How does a binder hold a surface that mixes charge, polar loops and exposed hydrocarbon? Arginines want counter-charges, loop backbones want hydrogen bonds, and aromatic and aliphatic side chains want shelter from water. That is the problem posed by our target, a MoaD family protein from Thermoprotei, and we approach it with a nanobody.

The target sequence: MKIIIRLYGQLQIDYNTREIVVEVNENNLTVKKLLDIINEKHLPGILEKIFGRNTRATHVLLHNGTAVKDLEEKISDEDVIAILPPAVGGRCE

The starting nanobody: EVQLQASGGGLVQPGGSLRLSCAASGITDDNTIMSWYRQAPGKQREVVATIANDGYTFYQDSVEGRFTISRDMAKNTVYLQMNSLKPEDTAVYFCNAEILRRRALDYWGQGTQVTVSS

Folding the sequences together gives this model.
Amino acid sequence: MKIIIRLYGQLQIDYNTREIVVEVNENNLTVKKLLDIINEKHLPGILEKIFGRNTRATHVLLHNGTAVKDLEEKISDEDVIAILPPAVGGRCE
Amino acid sequence: EVQLQASGGGLVQPGGSLRLSCAASGITDDNTIMSWYRQAPGKQREVVATIANDGYTFYQDSVEGRFTISRDMAKNTVYLQMNSLKPEDTAVYFCNAEILRRRALDYWGQGTQVTVSS
């Protein structure tokens, strides 16, 4: 299956791309598994950026435009996962 | 059909201000992300600012504090207020709309030239 990852904010700058396409040969792909795959093969360090300790802000994951509430959420072919960092362009806390 | 019409560019002196507008038509999805990009001669296109319907905003470091992105939902228009302009801001500015649903949709407006020169 083919999954589209969209990067926003500082992530777009840090990885020098706004989009990656991930091809996975797997049944029952979850958001959690997809994040592991992209961390290993496409976006080194992305898990630390998303889940690393941060005292003020949490990244938002959108699955086809809807906030992900459970990382075990299933992914289908041609789905879009958007990763929005907290508003880091403003003043610090 | 989604169409984006960018306007408001021009020639301005350093320290001056410009307001860019991007009128969007045909967008009916609430999960739309709007961005301004710019491309200077000989350089790659780069993101300047981003705004989402839920209030998320982003500014690249070089424009933060000088530029403000905003959206008028009633007019379906995104603005970029550019203050304290510098020669380094000289570029063609493009607006972009993304609809974050299955089979992600991506639209670009025509560029508008901004020139900051004494």

Numbering runs sequentially along each chain, with no antibody scheme. Every structure and outcome here is computed, and none has been confirmed by experiment.

At the outset, the nanobody's CDR3 sets Glu98 and Asp106 against the target's arginines, while CDR2 lies along the target's loop from Leu84 to Ala87. Framework residues Tyr37 and Val47 meet a target helix at Gln12. We compare each mutant with the baseline, the best design so far.

We begin in CDR2 with Phe58Leu. Should it be adopted, the target is predicted to be held about as tightly. The phenylalanine rests against the target's Gly9, Gln10 and Ile13. Leucine keeps Gly9 and turns toward Tyr8, Leu84 and Pro85, while the binder's Asp61 picks up Gln10. This looks like an even exchange of contacts, and the baseline stays.

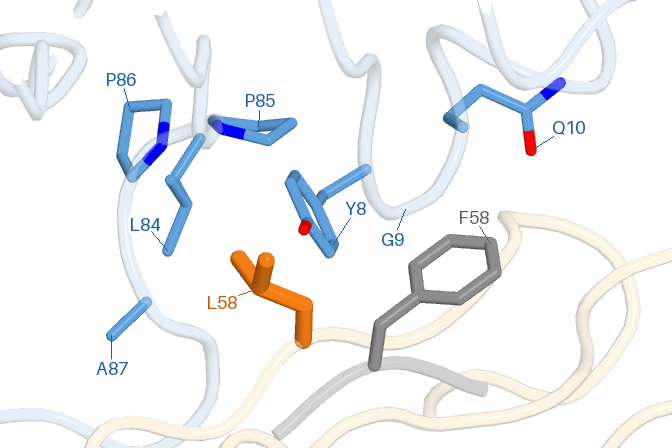
Phe58Leu near the target's Tyr8, Gly9, Gln10, Leu84 and Pro85, with the old side chain gray, the new one orange and target residues blue. Throughout, dashed lines are the polar contacts of just the one model drawn; a bond that most other predictions lack is treated as absent in the text.

With Phe58Ala, the predicted change in binding is essentially none. Alanine reaches only the target's Pro85, but the binder's Val47 now meets Gly9, and Asp61 again makes a backbone hydrogen bond to Gln10. Neighbors apparently cover for the missing ring. We keep the baseline.

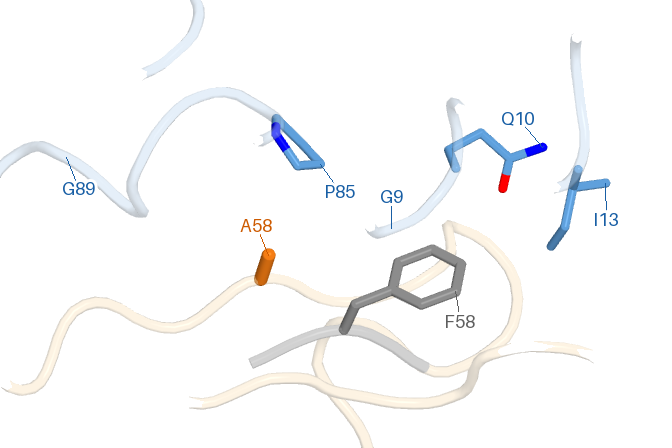
Phe58Ala with the target's Gly9, Gln10, Ile13 and Pro85.

The computed affinity of Phe58Val, set against the baseline, comes out ahead. Valine leaves the phenylalanine's partners for the target's Leu84 and Pro85. The binder's Thr50 settles against Tyr8, and Val47 and Asp61 engage as they do with alanine, although CDR3 loses some contacts. A compact, branched side chain may fit this nonpolar patch better than either larger or smaller ones. Val58 is carried forward.

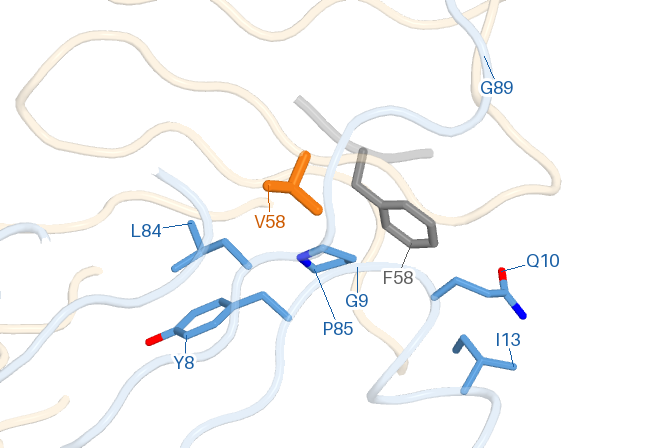
Phe58Val among the target's Tyr8, Gly9, Gln10, Ile13, Leu84 and Pro85.

Versus that baseline, Ala52Thr, also in CDR2, is predicted to be the stronger binder. Alanine has no lasting contact, and threonine only grazes the target's Leu84. Elsewhere, the binder's Asn31 gains a hydrogen bond to the backbone of the target's Asn64, and the binder's Glu64 meets Val88. The benefit may therefore be indirect, through the way the loops sit. Thr52 joins the baseline.

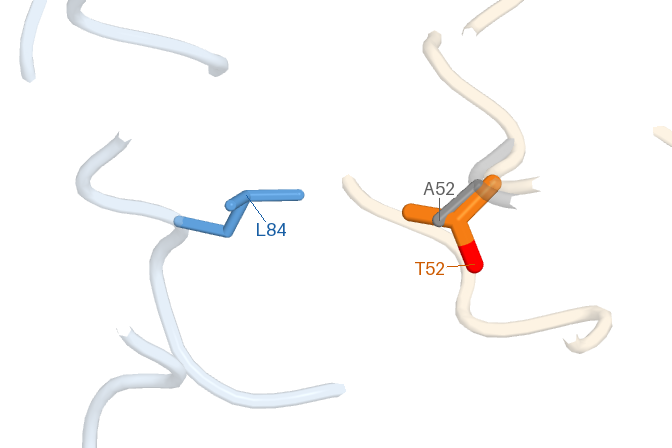
Ala52Thr beside the target's Leu84.

For this binder, Ile33Val in CDR1 is modelled as neutral. Both side chains lie against the target's Tyr8, and CDR3 regains contacts with Glu78 and Val80. The extra carbon of isoleucine seems dispensable, but removing it brings no clear gain, so Ile33 stays.

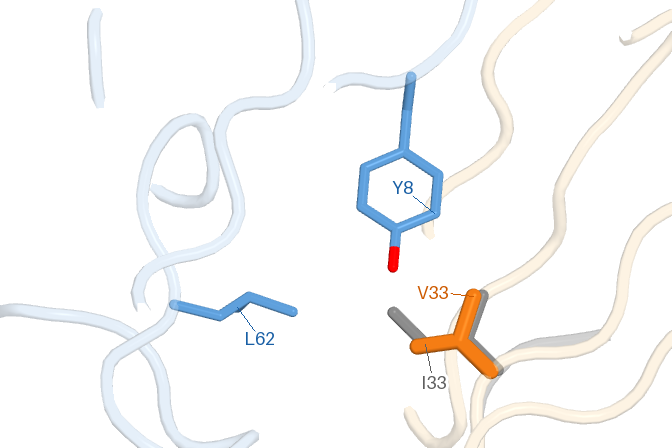
Ile33Val with the target's Tyr8 and Leu62.

Should we adopt Asn31Gly, also in CDR1, we expect an equally tight hold. Glycine gives up the hydrogen bond to the target's Asn64 and the contact with Gly65. Meanwhile CDR3 gains contact with Val80, and the binder's Asp106 pairs with Arg6, which may compensate. The baseline is unchanged.

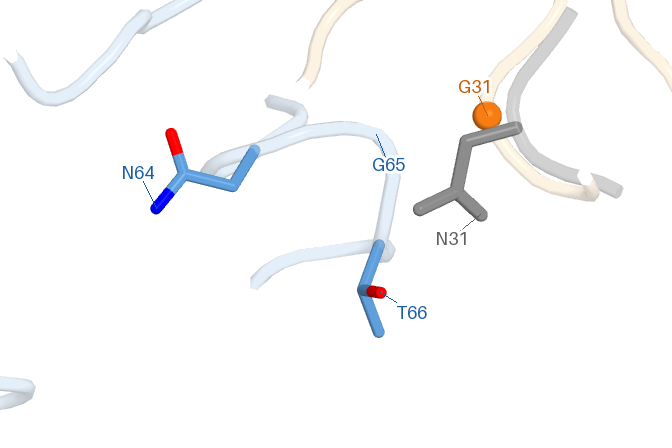
Asn31Gly by the target's Asn64, Gly65 and Thr66.

Tyr56Leu + Leu100Trp + Ala104Gly brings a predicted decrease in binding. In CDR2, Tyr56 spreads over the target's Val60, Leu84, Pro86 and Ala87 and hydrogen-bonds to the backbone of Pro85 and Ala87. Leucine, with no ring or hydroxyl, keeps only Val60. In CDR3, tryptophan covers Arg6, Tyr8, Val80 and Ala82, but the backbone hydrogen bond to Gly65 goes, while Gly104 gains one to Arg6. Losing the tyrosine is a plausible cause, though we cannot separate the mutations. None is kept.

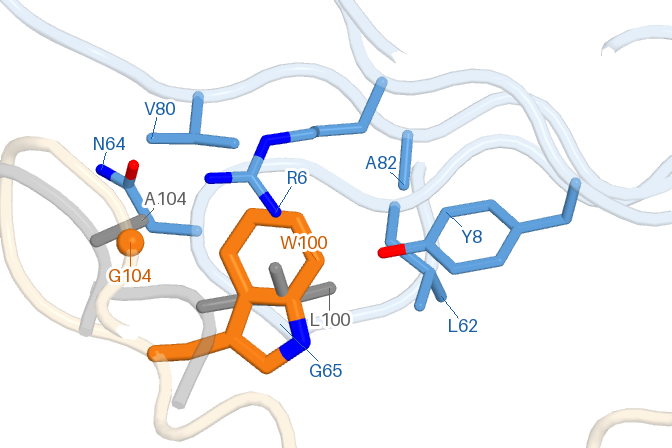
Leu100Trp and Ala104Gly with the target's Arg6, Tyr8, Gly65, Val80 and Ala82.

The modelled affinity of Ile33Trp + Tyr56Ala + Ala104Glu comes out far behind. Tryptophan adds the target's Leu62 and Leu84 to the Tyr8 contact, but Ala56 merely brushes the loop that tyrosine grips. Glu104 puts a negative charge near the target's Glu19, and the binder loses contacts with Gly65 and Gln12, though its Thr57 gains hydrogen bonding to Val88. Crowding, lost packing and repulsion could all contribute, and we discard the set.

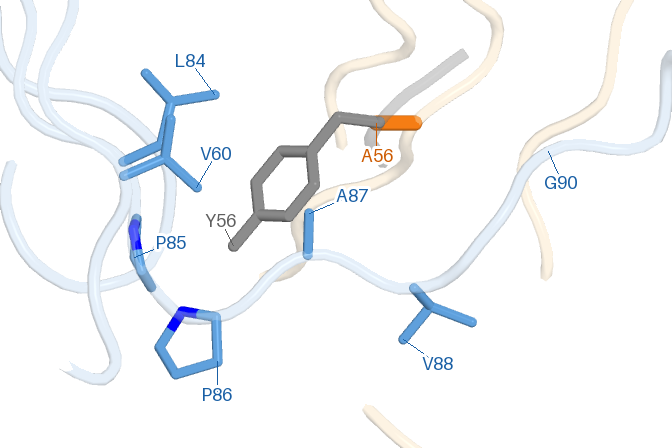
Tyr56Ala against the target's Val60 and the stretch from Leu84 to Val88.

Versus the baseline, Thr50Ile in CDR2 is expected to be the weaker binder. Isoleucine still touches the target's Tyr8, but the whole pose shifts. New contacts form with Asn64, Leu62 and Gly90, while the binder's Tyr37 loses both its hydrogen bond and its packing with Gln12. The larger, wholly nonpolar side chain may be unable to fit without moving the framework off the helix. Thr50 stays.

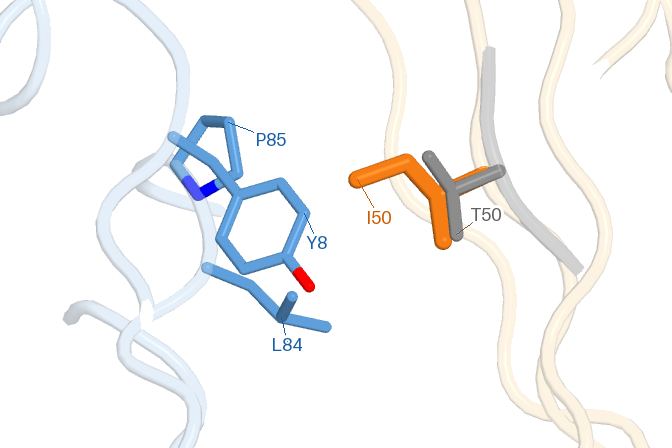
Thr50Ile near the target's Tyr8, Leu84 and Pro85, with the old binder laid onto the new pose.

For this binder, Thr57Pro + Glu98Asp + Asp106Glu is predicted to make little difference. Proline gives up a faint CDR2 contact with the target's Ala87. The shorter Asp98 loses its packing against Tyr8 but keeps the hydrogen bond to it and the salt bridges to Arg6 and Arg18. Glu106 pairs with Arg18 as aspartate does. Preserving the charges seems to preserve the interaction, and the baseline stands.

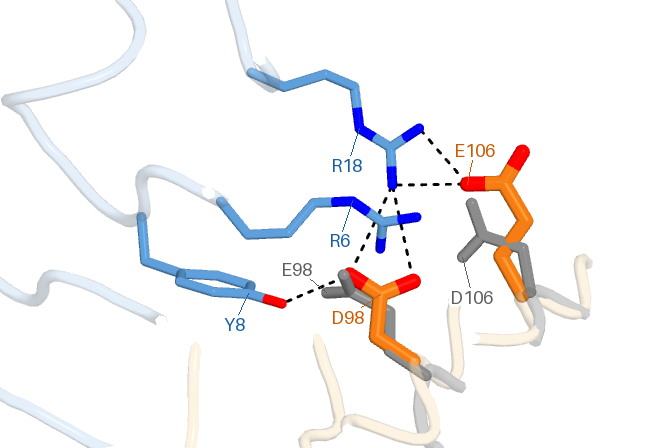
Glu98Asp and Asp106Glu facing the target's Arg6, Tyr8 and Arg18.

Should Glu98Asp + Arg101Gln + Arg103His be adopted, all in CDR3, the target is predicted to be held more weakly. Asp98 keeps all of glutamate's contacts, and position 101 stays marginal. Histidine replaces a salt bridge to the target's Glu78 with a hydrogen bond and packing, and the binder's Tyr37 and Glu64 lose their links to Arg18 and Val88. Since Asp98 is tolerated in the previous mutant, suspicion falls on the arginine replacements, without proof. We keep none of these.

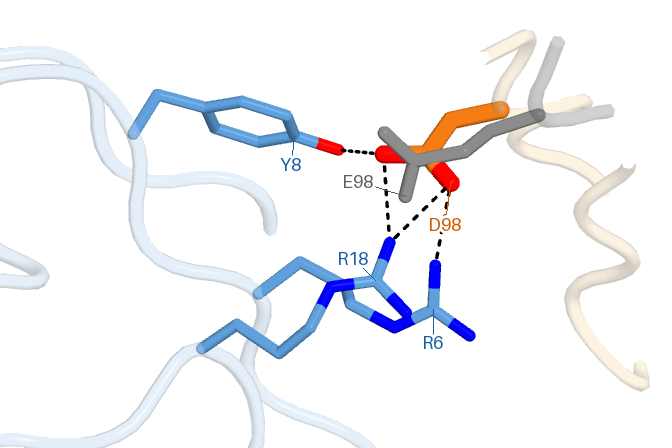
Glu98Asp with the target's Arg6, Tyr8 and Arg18.

With Glu98Leu alone, predicted binding falls sharply. Glutamate bridges the target's Arg6 and Arg18 and hydrogen-bonds to Tyr8, and leucine can do neither. The modelling finds no trustworthy arrangement for the complex, so we have no new contacts to inspect. The likely reading is that this carboxylate anchors the interface, and it stays.

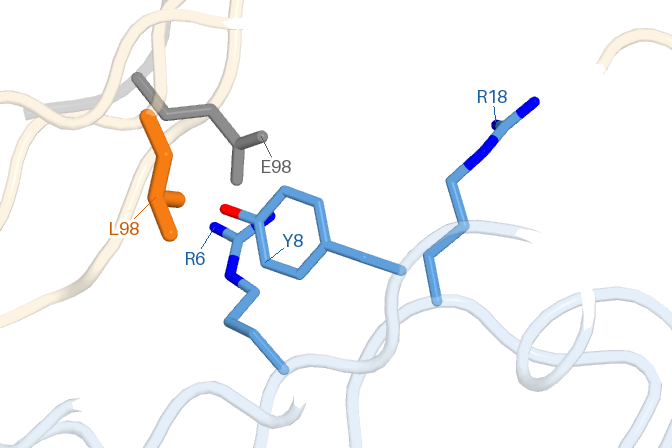
Glu98Leu with the target's Arg6, Tyr8 and Arg18.

The computed affinity of Val58Phe, which restores the original residue with Thr52 now present, comes out behind. The ring touches the target's Leu84 and Pro85, just as valine does. However, the binder's Thr50 loses Tyr8, and Tyr56 loses Leu84 and its hydrogen bond to Pro85. The ring's bulk appears to cost its neighbors their contacts, so valine remains.

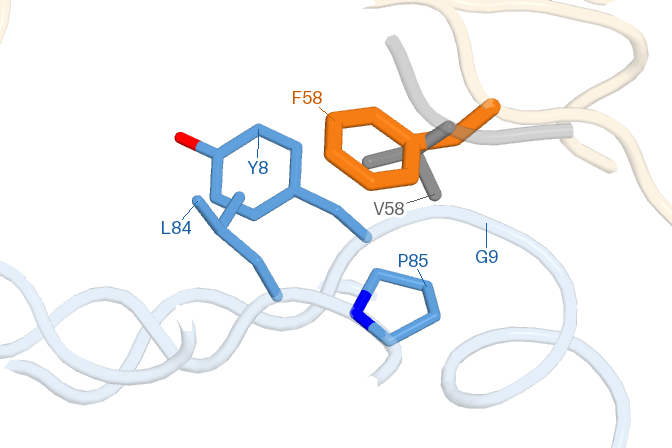
Val58Phe with the target's Tyr8, Gly9, Leu84 and Pro85.

Versus the baseline, Leu100Phe + Ala104Leu + Asp106Glu in CDR3 is predicted to be the stronger binder. Phe100 trades the backbone hydrogen bond to the target's Gly65 for packing across Asn64, Gly65 and Val80. Leu104 lies against Arg6, which alanine scarcely reaches, and Glu106 bridges both Arg6 and Arg18. The binder's Asn31 and Arg102 lose polar contacts, but added burial and charge pairing plausibly outweigh that. Credit belongs to the set, and all three go forward.

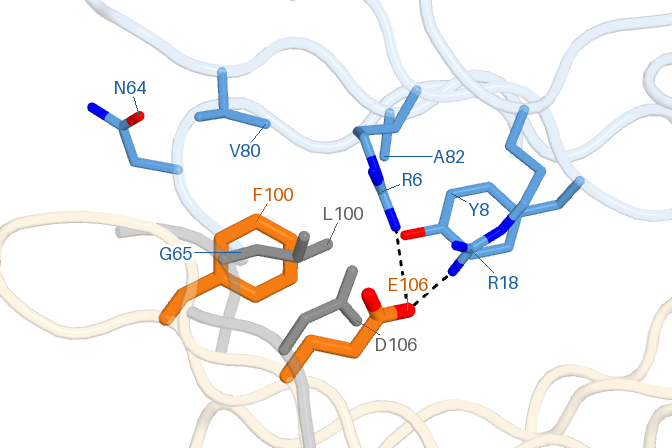
Leu100Phe and Asp106Glu with the target's Arg6, Arg18, Asn64, Gly65 and Val80.

For this binder, Thr28Ser is modelled as neutral. Neither side chain at this CDR1 position makes a lasting contact with the target, so there is presumably little for the lost methyl group to affect. We keep Thr28.

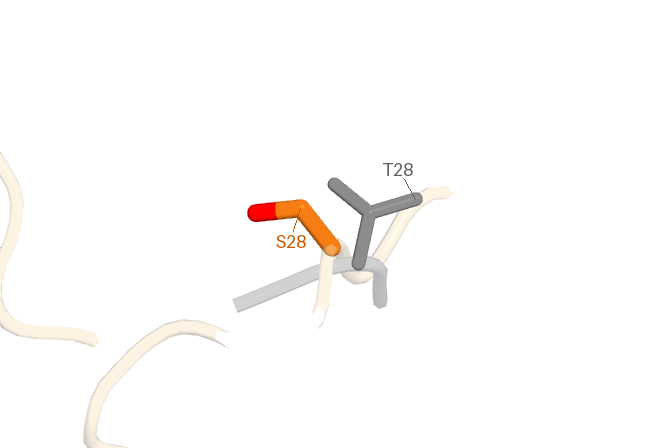
Thr28Ser, with no target residue close enough to be drawn.

Should Ile33Val + Thr57Ala + Arg103Gly be adopted, we expect the target to be held about as tightly. Val33 keeps the target's Tyr8 but loses Leu62. Ala57 and Gly103 make only glancing contacts, replacing residues with no lasting partner in this baseline, and the binder's Tyr56 picks up Ala87. These small changes seem to balance, and the baseline stays.

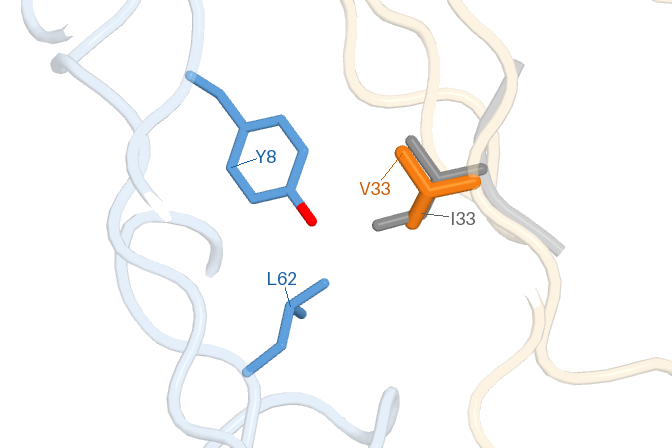
Ile33Val beside the target's Tyr8 and Leu62.

The best design overall thus carries Ala52Thr + Phe58Val + Leu100Phe + Ala104Leu + Asp106Glu. It is predicted to bind far better than the starting nanobody, with moderate confidence in the modelled interface.

Its sequence: EVQLQASGGGLVQPGGSLRLSCAASGITDDNTIMSWYRQAPGKQREVVATITNDGYTVYQDSVEGRFTISRDMAKNTVYLQMNSLKPEDTAVYFCNAEIFRRRLLEYWGQGTQVTVSS

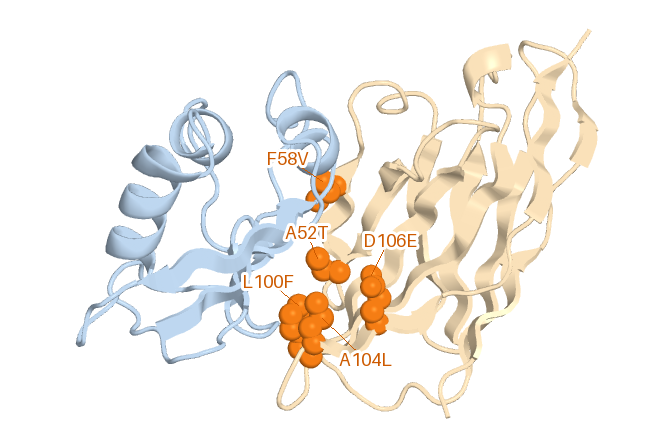
The whole final complex, with the target pale blue, the binder pale orange and the side chains that differ from the start as orange spheres.

So what does this target want? Above all, the predictions favor an acid at binder position 98, facing the target's Arg6, Arg18 and Tyr8. Glutamate serves, and aspartate appears tolerable. Around it, they favor Phe100, Leu104 and Glu106 as a group, adding nonpolar cover and a second carboxylate for the arginines.

Against the target's Leu84 and Pro85, they favor a compact valine at binder position 58, with threonines at 50 and 52. Tyr56 looks worth keeping, although it is only ever replaced alongside other mutations. Position 33 accepts isoleucine or valine against the target's Tyr8, while positions 28, 31 and 57 tolerate the changes tried.

The predictions argue against removing the charge at binder position 98, placing phenylalanine at 58, or enlarging 50 to isoleucine, which pulls Tyr37 off the target's Gln12. More tentatively, they discourage an acid at 104, near the target's Glu19. Throughout, they favor side chains that fill their own space while leaving their neighbors' contacts intact.